Biochemist: What surface does the binder cover on our target, a CBS domain-containing protein from Cellvibrionales?

The target sequence is MMREAVKDFMSRAVTSVSLSFTLDRLEHLMADHEIHCLPVIDNAGQCFGVISSADLVYWHSRRKNLSKLQAWEVCTQPVIEVNASLSMMDAAQLMVENGVHHLIVTQDGVVTGIVSSMYVIQRFISREVGRI

The starting 88-residue minibinder is VKEILIIIYILIKLFESLGESMINNYEDLKEELKELHREFRKKVNEVEEKIKKGADKKEVLKEFKEILERFAKKLEEAQKKAREKRRQ

Modelled complex:
């Protein structure tokens, strides 16, 4: 199995939003920073849910005024949280088994990274055949 | 050898799961994504047949990597189109 830990390939510059962050602001935030997924953090600093570009597309089709929707209302749950030492193949397996496309990496209850299905796929593609 | 085949099968499932999610979420691209999914599955079936016939693991892995790279690029292009449409 690929033994590389998620900490070695995860996205470390994690932008997050609070529960009450509005979707219209979130859309601008994601576009301006070219972010495709971000965690929604509660008042205790815990990851409450995840919002992806797909979620925004879905809500755009249902609501015309995104300023009235808040992150907690539209985020995806449950969040699958993993330890930074998790291997790349175990991450892929968890995503398949749980039907999710993002994993939230935590350390001591604090979000430190995000791993996506596409990122795992791209990491595999970038590796030389003899090293896999 | 078994570890390499396990990796290939997990990644096939991961990619197809991602593609199916996109089909369900991106209505404007639904037909394009369905065609991409069918093309990917066809290429993967060819690889799976080679595995069943005992093909060299290194050649199978190289072929699978090329397939995955090509289709991942197409999927990312579709995602970009959906995002640009949403921003308008």
């Amino acid at each position: 199995m690929m033994r590389e830990a998620v900490k070695d390939f995860m996205s470390r510059a994690v932008t997050s939003v609070s529960l009450s962050f509005t979707l219209d602001r979130l859309e601008h935030l994601m576009a301006d920073h070219e972010i495709h997924c971000l965690p929604v953090i509660d008042n205790a600093g815990q990851c409450f849910g995840v919002i992806s570009s797909a979620d925004l597309v879905y809500w755009h089709s249902r609501r015309k005024n995104l300023s009235k929707l808040q992150a907690w209302e539209v985020c995806t749950q449950p969040v699958i949280e993993v330890n930074a030492s998790l291997s790349m193949m175990d991450a892929a397996q968890l995503m398949v088994e749980n039907g999710v496309h993002h994993l939230i990496v935590t350390q001591d209850g604090v979000v430190t990274g995000i791993v996506s299905s596409m990122y795992v796929i791209q990491r595999f593609i970038s590796r030389e055949v003899g090293r896999i | 050898v078994k570890e390499i085949l396990i990796i290939i099968y997990i990644l096939i499932k991961l990619f197809e799961s991602l593609g199916e999610s996109m089909i369900n979420n991106y209505e404007d691209l639904k037909e394009e994504l369905k065609e991409l999914h069918r093309e990917f599955r066809k290429k993967v079936n060819e690889v799976e047949e080679k595995i069943k016939k005992g093909a060299d693991k290194k050649e199978v892995l190289k072929e699978f990597k090329e397939i995955l790279e090509r289709f991942a690029k197409k999927l990312e292009e579709a995602q970009k189109k959906a995002r640009e449409k949403r921003r308008q």

Structural biologist: It covers a largely helical, hydrophobic surface, including target M89 to V96 and S117 to V129, and reaches a mixed patch around target E27, A54 and V57. The binder mainly uses its first and third helices. All structures and outcomes here are computed, with no measurements behind them.

Biochemist: Should L14I/Y26L/K62R/K65E go into affinity maturation?

Structural biologist: No, it is predicted to undermine binding severely. In the starting design, binder L14 nestles among target A92, M95, V96, S117, V120 and I121. Isoleucine branches closer to the backbone and may fit poorly there, but this candidate cannot be placed reliably, and any of its mutations could be responsible. The start remains our template, the best design so far.

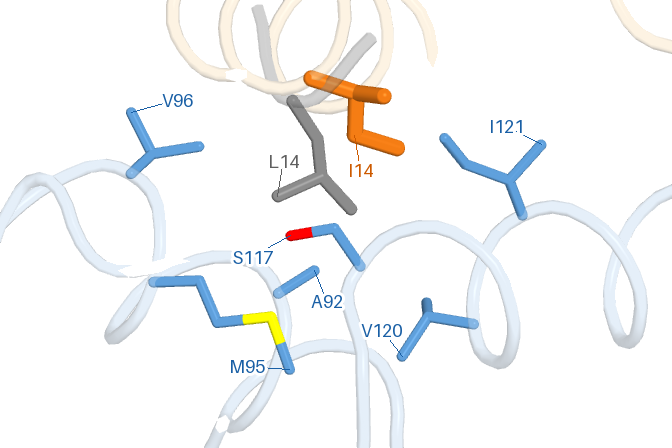
L14I laid onto the earlier pose near target A92, M95, V96 and I121, with the old side chain gray, the new one orange and target residues blue. Here and below, any dashes link polar atoms that lie close in one sampled model; only those that persist from model to model count as bonds in the text.

Biochemist: What does K65V do to complex formation?

Structural biologist: Complex formation is predicted to be favoured. On the third helix, binder K65 lies against target F124 and I125 and hydrogen-bonds to the latter's backbone. Valine gives up that bond and touches target F124 and E128, so a compact nonpolar group may suit this aromatic neighbourhood better. K65V joins the template.

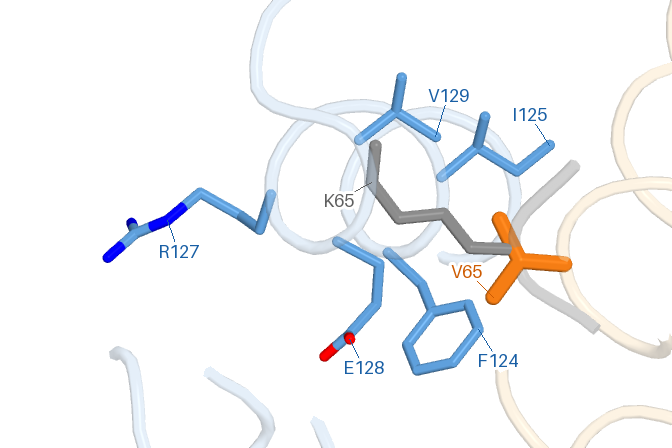
K65V beside target F124, I125 and E128.

Biochemist: Could F15I/L18D/L68F/R86H give the binder a tighter hold?

Structural biologist: No, a far looser hold is expected. In the template, binder F15, L18 and L68 cover the helix bearing target M118 and I121, while binder R86 pairs with target E27. Burying aspartate's charge in place of leucine could be costly, but there is no trustworthy bound arrangement to separate the causes.

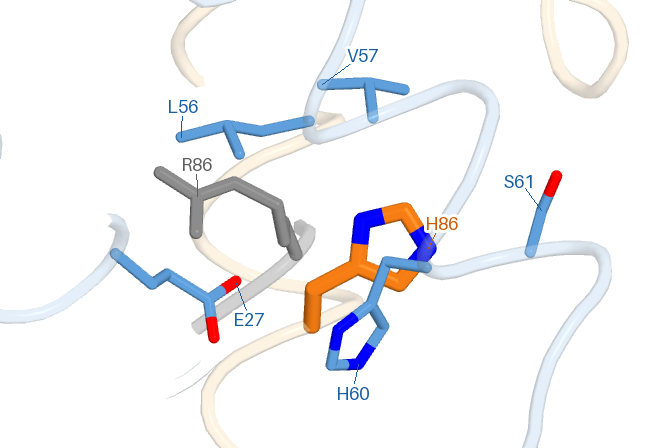
R86H near target E27, V57 and H60.

Biochemist: Is E3G/I7N/S21F/L61I worth taking into maturation?

Structural biologist: It is optional, as predicted binding is about the same. Binder G3 loses the salt bridge to target R3, and binder N7 keeps target M89 but lets go of M2 and F124. Meanwhile, binder F21 adds target A54, and binder I61 makes no lasting contact. Gains may offset losses, and the template stays.

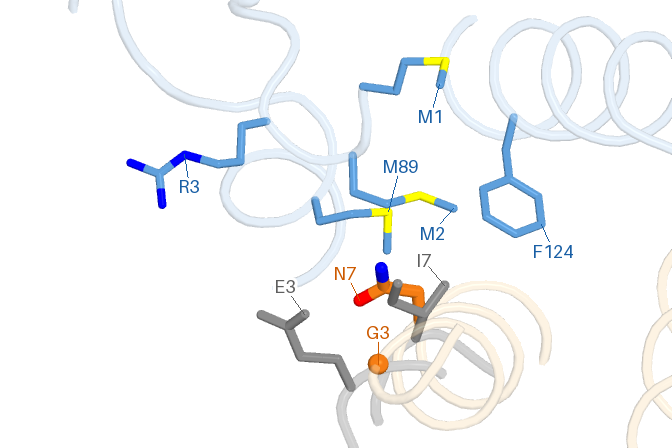
I7N and E3G with target M2, R3, M89 and F124.

Biochemist: What is the prediction for N25K?

Structural biologist: Complex formation is predicted to be favoured. Binder N25, at the end of the first helix, rests against target A54 and Y58. Lysine keeps the alanine contact and forms a salt bridge with target D55. That charge pairing probably explains the gain, and N25K is carried forward.

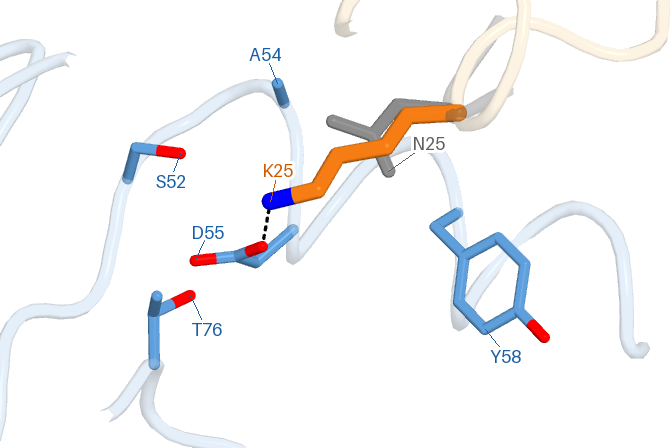
N25K with target A54, D55 and Y58.

Biochemist: Could A72F tighten the hold?

Structural biologist: No, the modelled hold stays similar. Binder A72 only grazes target M118, I121, Q122 and I125, whereas phenylalanine presses against them all. However, binder L75 and E76 lose target M118, so the ring may simply redistribute the packing. The template is unchanged.

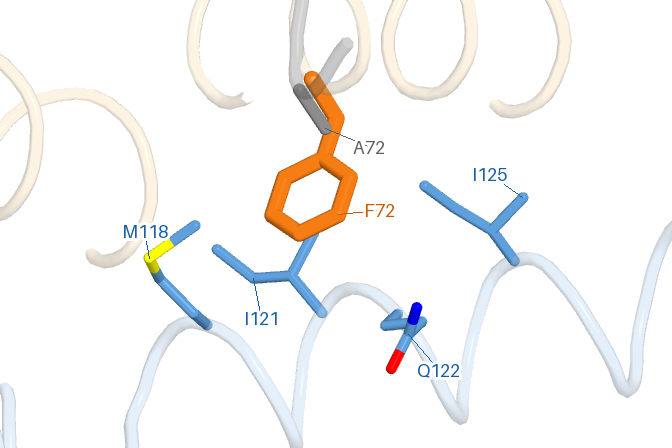
A72F facing target M118, I121, Q122 and I125.

Biochemist: Should I10V/A72F/R83E/R86W go into maturation?

Structural biologist: Yes, it is predicted to boost binding and becomes the template. In the binder's terminal loop, W86 gives up the salt bridge to target E27 but spreads across that residue and target M30, S53, L56 and V57. Binder position 83 trades target H36 for a hydrogen bond to target S53, and binder V10 adds target M89. Binder F72 packs as it does when introduced alone. The broad tryptophan ring plausibly suits its partly hydrophobic patch, though no single mutation can take the credit.

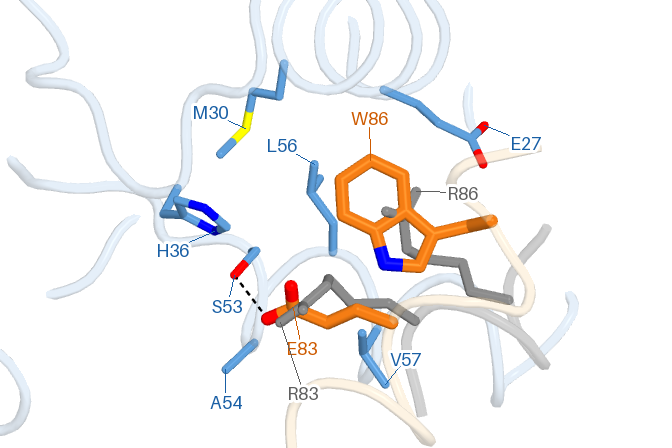
R86W and R83E with target E27, M30, H36, S53 and V57.

Biochemist: How would V1E/I7L/S21Y/Y26L affect complex formation?

Structural biologist: It is predicted to make little difference, so the template stands. Binder Y21 gains a hydrogen bond to target S52, the new leucines preserve most of the old packing, and binder position 1 stays unengaged. The added bond may only repay the cost of displacing water.

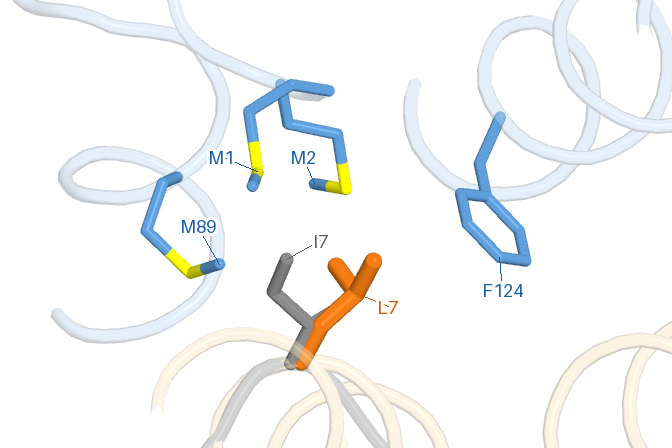
I7L near target M1, M2, M89 and F124.

Biochemist: Could I4M give a firmer grip?

Structural biologist: No, the expected grip is similar. Neither side chain at binder position 4 touches the target consistently, which probably explains the tolerance. The template keeps isoleucine.

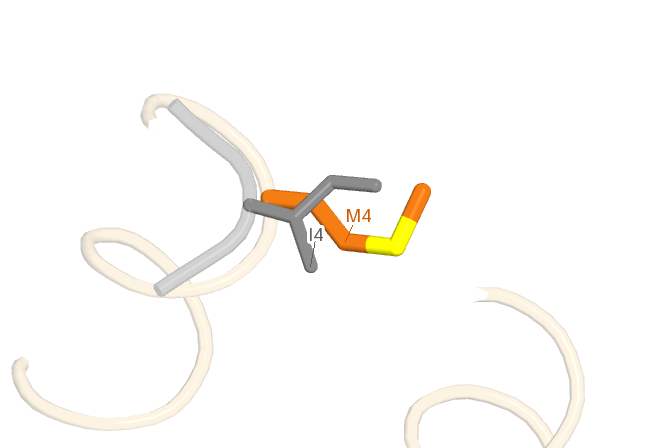
I4M, with no target residue close enough to be drawn.

Biochemist: Does N24L/K25R/Y26K/A82M belong in maturation?

Structural biologist: No, it is predicted to weaken binding. Binder R25 retains the bridge to target D55 but loses lysine's packing against target A54 and Y58. Binder K26 merely brushes target A54 and V57, where tyrosine sits snugly, and binder L24 and M82 add no firm contact. Poorer coverage of this patch is a plausible cause.

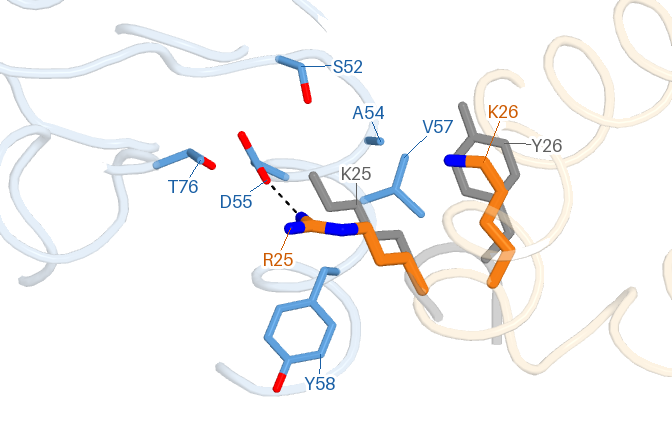
K25R and Y26K with target A54, D55, V57 and Y58.

Biochemist: What outcome do you predict for I7S?

Structural biologist: Complex formation is predicted to be essentially unaffected. Serine keeps target M2 while losing M1, M89 and F124. Elsewhere, binder L11 picks up target I121 and binder F64 picks up target F124, perhaps compensating. The template retains I7, though it seems to matter less than its contacts suggest.

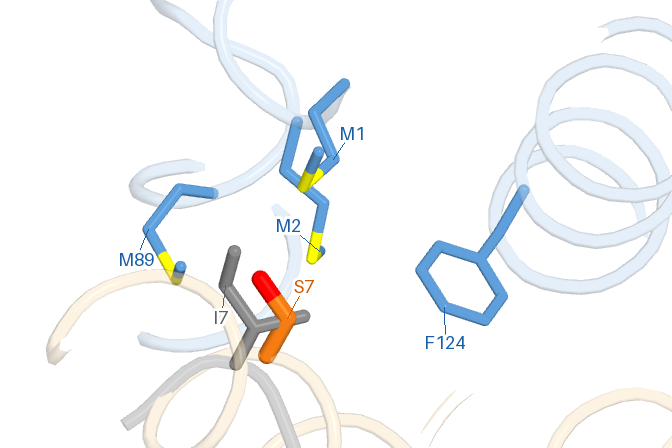
I7S beside target M1, M2, M89 and F124.

Biochemist: Could I7L/K13R/K25R/Q79Y strengthen the hold?

Structural biologist: No, the computed hold is much looser. Binder L7 keeps most of its partners, binder R13 still meets target V96, and binder R25 keeps both packing and salt bridge. Binder position 79 moves from target M118 to a hydrogen bond with target S53. These modest shifts do not explain so large a drop.

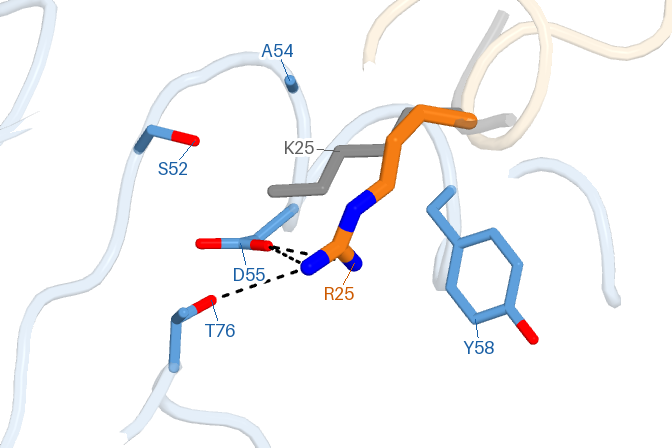
K25R near target A54, D55 and Y58.

Biochemist: Should maturation include L11I/S17N/V65F/F72V?

Structural biologist: No, binding is expected to suffer. Binder V72 keeps target I125 but no longer reaches M118, I121 or Q122. Binder I11 and F65 gain contacts, and binder N17 stays marginal. Losing the ring at 72 is a tempting explanation, but alanine does about as well as phenylalanine in an earlier template, so the cause remains open.

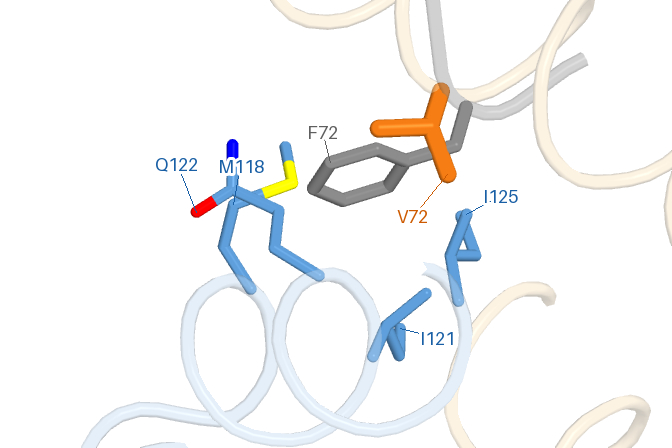
F72V opposite target M118, I121, Q122 and I125.

Biochemist: How does complex formation respond to V10I/F64Y/F72L/W86R?

Structural biologist: It is predicted to be disfavoured. Binder I10 and L72 keep their predecessors' partners, while binder Y64 has no stable contact. Binder R86 regains the salt bridge to target E27 but loses target M30 and S53. Broad packing may be worth more than charge pairing here, although binder L14, V65 and L68 also shed contacts.

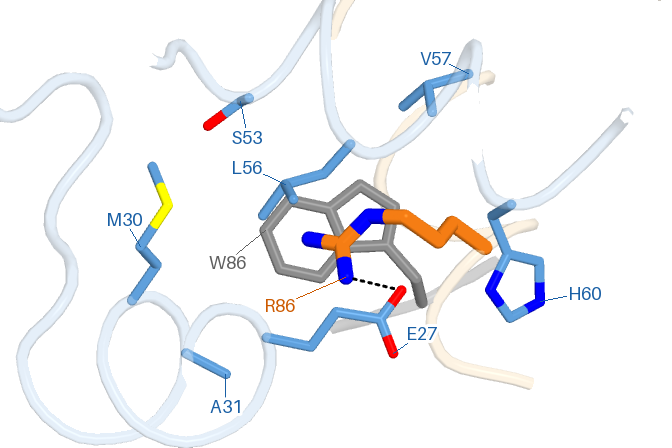
W86R with target E27, M30, S53, V57 and H60.

Biochemist: Could Q79N make the hold tighter?

Structural biologist: No, the predicted hold barely changes. The shorter amide touches target M118 just as glutamine does, so the exact length seems unimportant. The template keeps Q79.

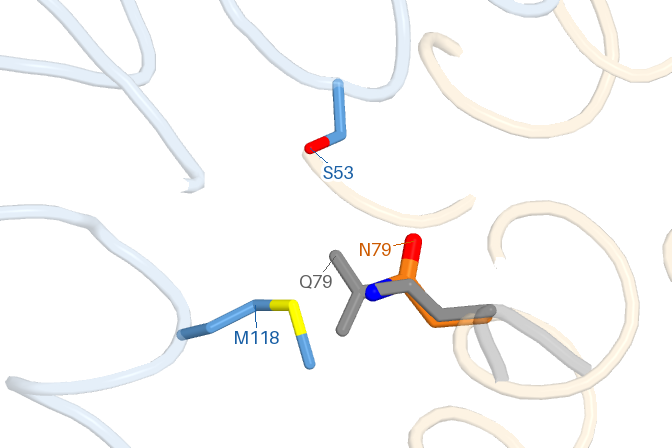
Q79N near target S53 and M118.

Biochemist: Should Y26F go into maturation?

Structural biologist: It is optional, since modelled binding is about equal. Phenylalanine covers target A54 and V57 as tyrosine does, suggesting that the hydroxyl contributes little. The template stays as it is.

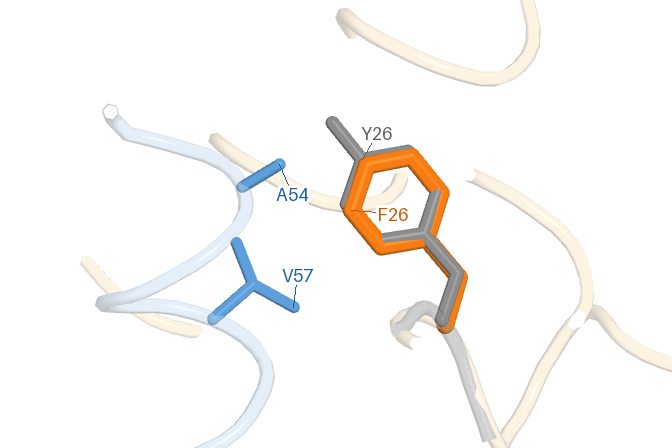
Y26F beside target A54 and V57.

Biochemist: What is expected of V1W/E83Q/W86L/R87M?

Structural biologist: Complex formation is predicted to be disfavoured. Binder L86 lacks tryptophan's reach to target M30 and S53. Binder M87 touches target A31 but loses arginine's hydrogen bonds to the backbone of target M30 and I35. Binder Q83 still bonds to target S53 and adds target H36, while binder W1 finds no regular partner. The losses at 86 and 87 are the likeliest causes, though neither is isolated.

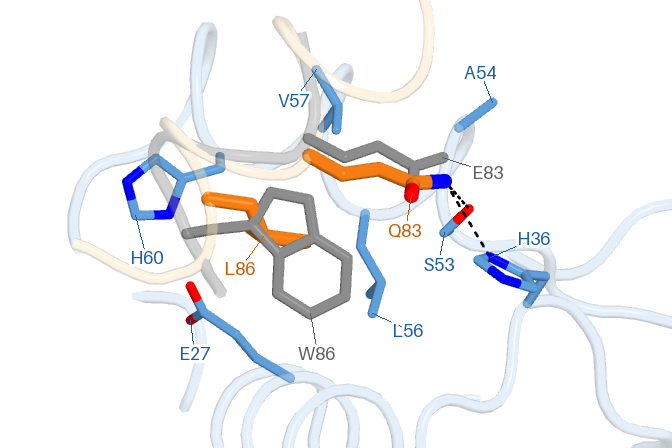
W86L and E83Q with target E27, H36, S53 and V57.

Biochemist: Which candidate comes out best overall?

Structural biologist: The one carrying I10V/N25K/K65V/A72F/R83E/R86W. It is predicted to bind far better than the start, with a confidently modelled interface.

Its sequence is VKEILIIIYVLIKLFESLGESMINKYEDLKEELKELHREFRKKVNEVEEKIKKGADKKEVLKEFVEILERFFKKLEEAQKKAEEKWRQ

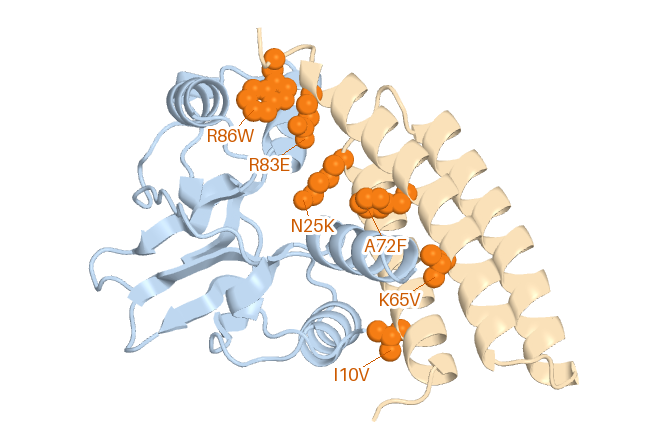
The whole final complex, with the target pale blue, the binder pale orange and side chains that differ from the start as orange spheres.

Biochemist: What does this target want from a binder?

Structural biologist: The predictions favour a hydrophobic centre, with binder V10 and L14 against the helix bearing target A92, and binder L11, F15, L18 and L68 along target M118 to I125. The clearest individual gains are a compact valine at binder 65, beside target F124, and a lysine at binder 25, pairing with target D55.

They also favour a nonpolar or aromatic side chain at binder 26 and, on evidence from combined mutations, tryptophan at 86, supported by hydrogen bonds from binder E83 and R87. Binder positions 4, 7 and 21 appear tolerant, and adding bulk at 72 is not enough alone.

The predictions lean against putting charge at binder 18 or 26, disturbing binder L14, or replacing binder W86 and R87. Arginine at binder 25 also appears only in poorer candidates. Each of these cautions comes from mutations made together, so each is an inference.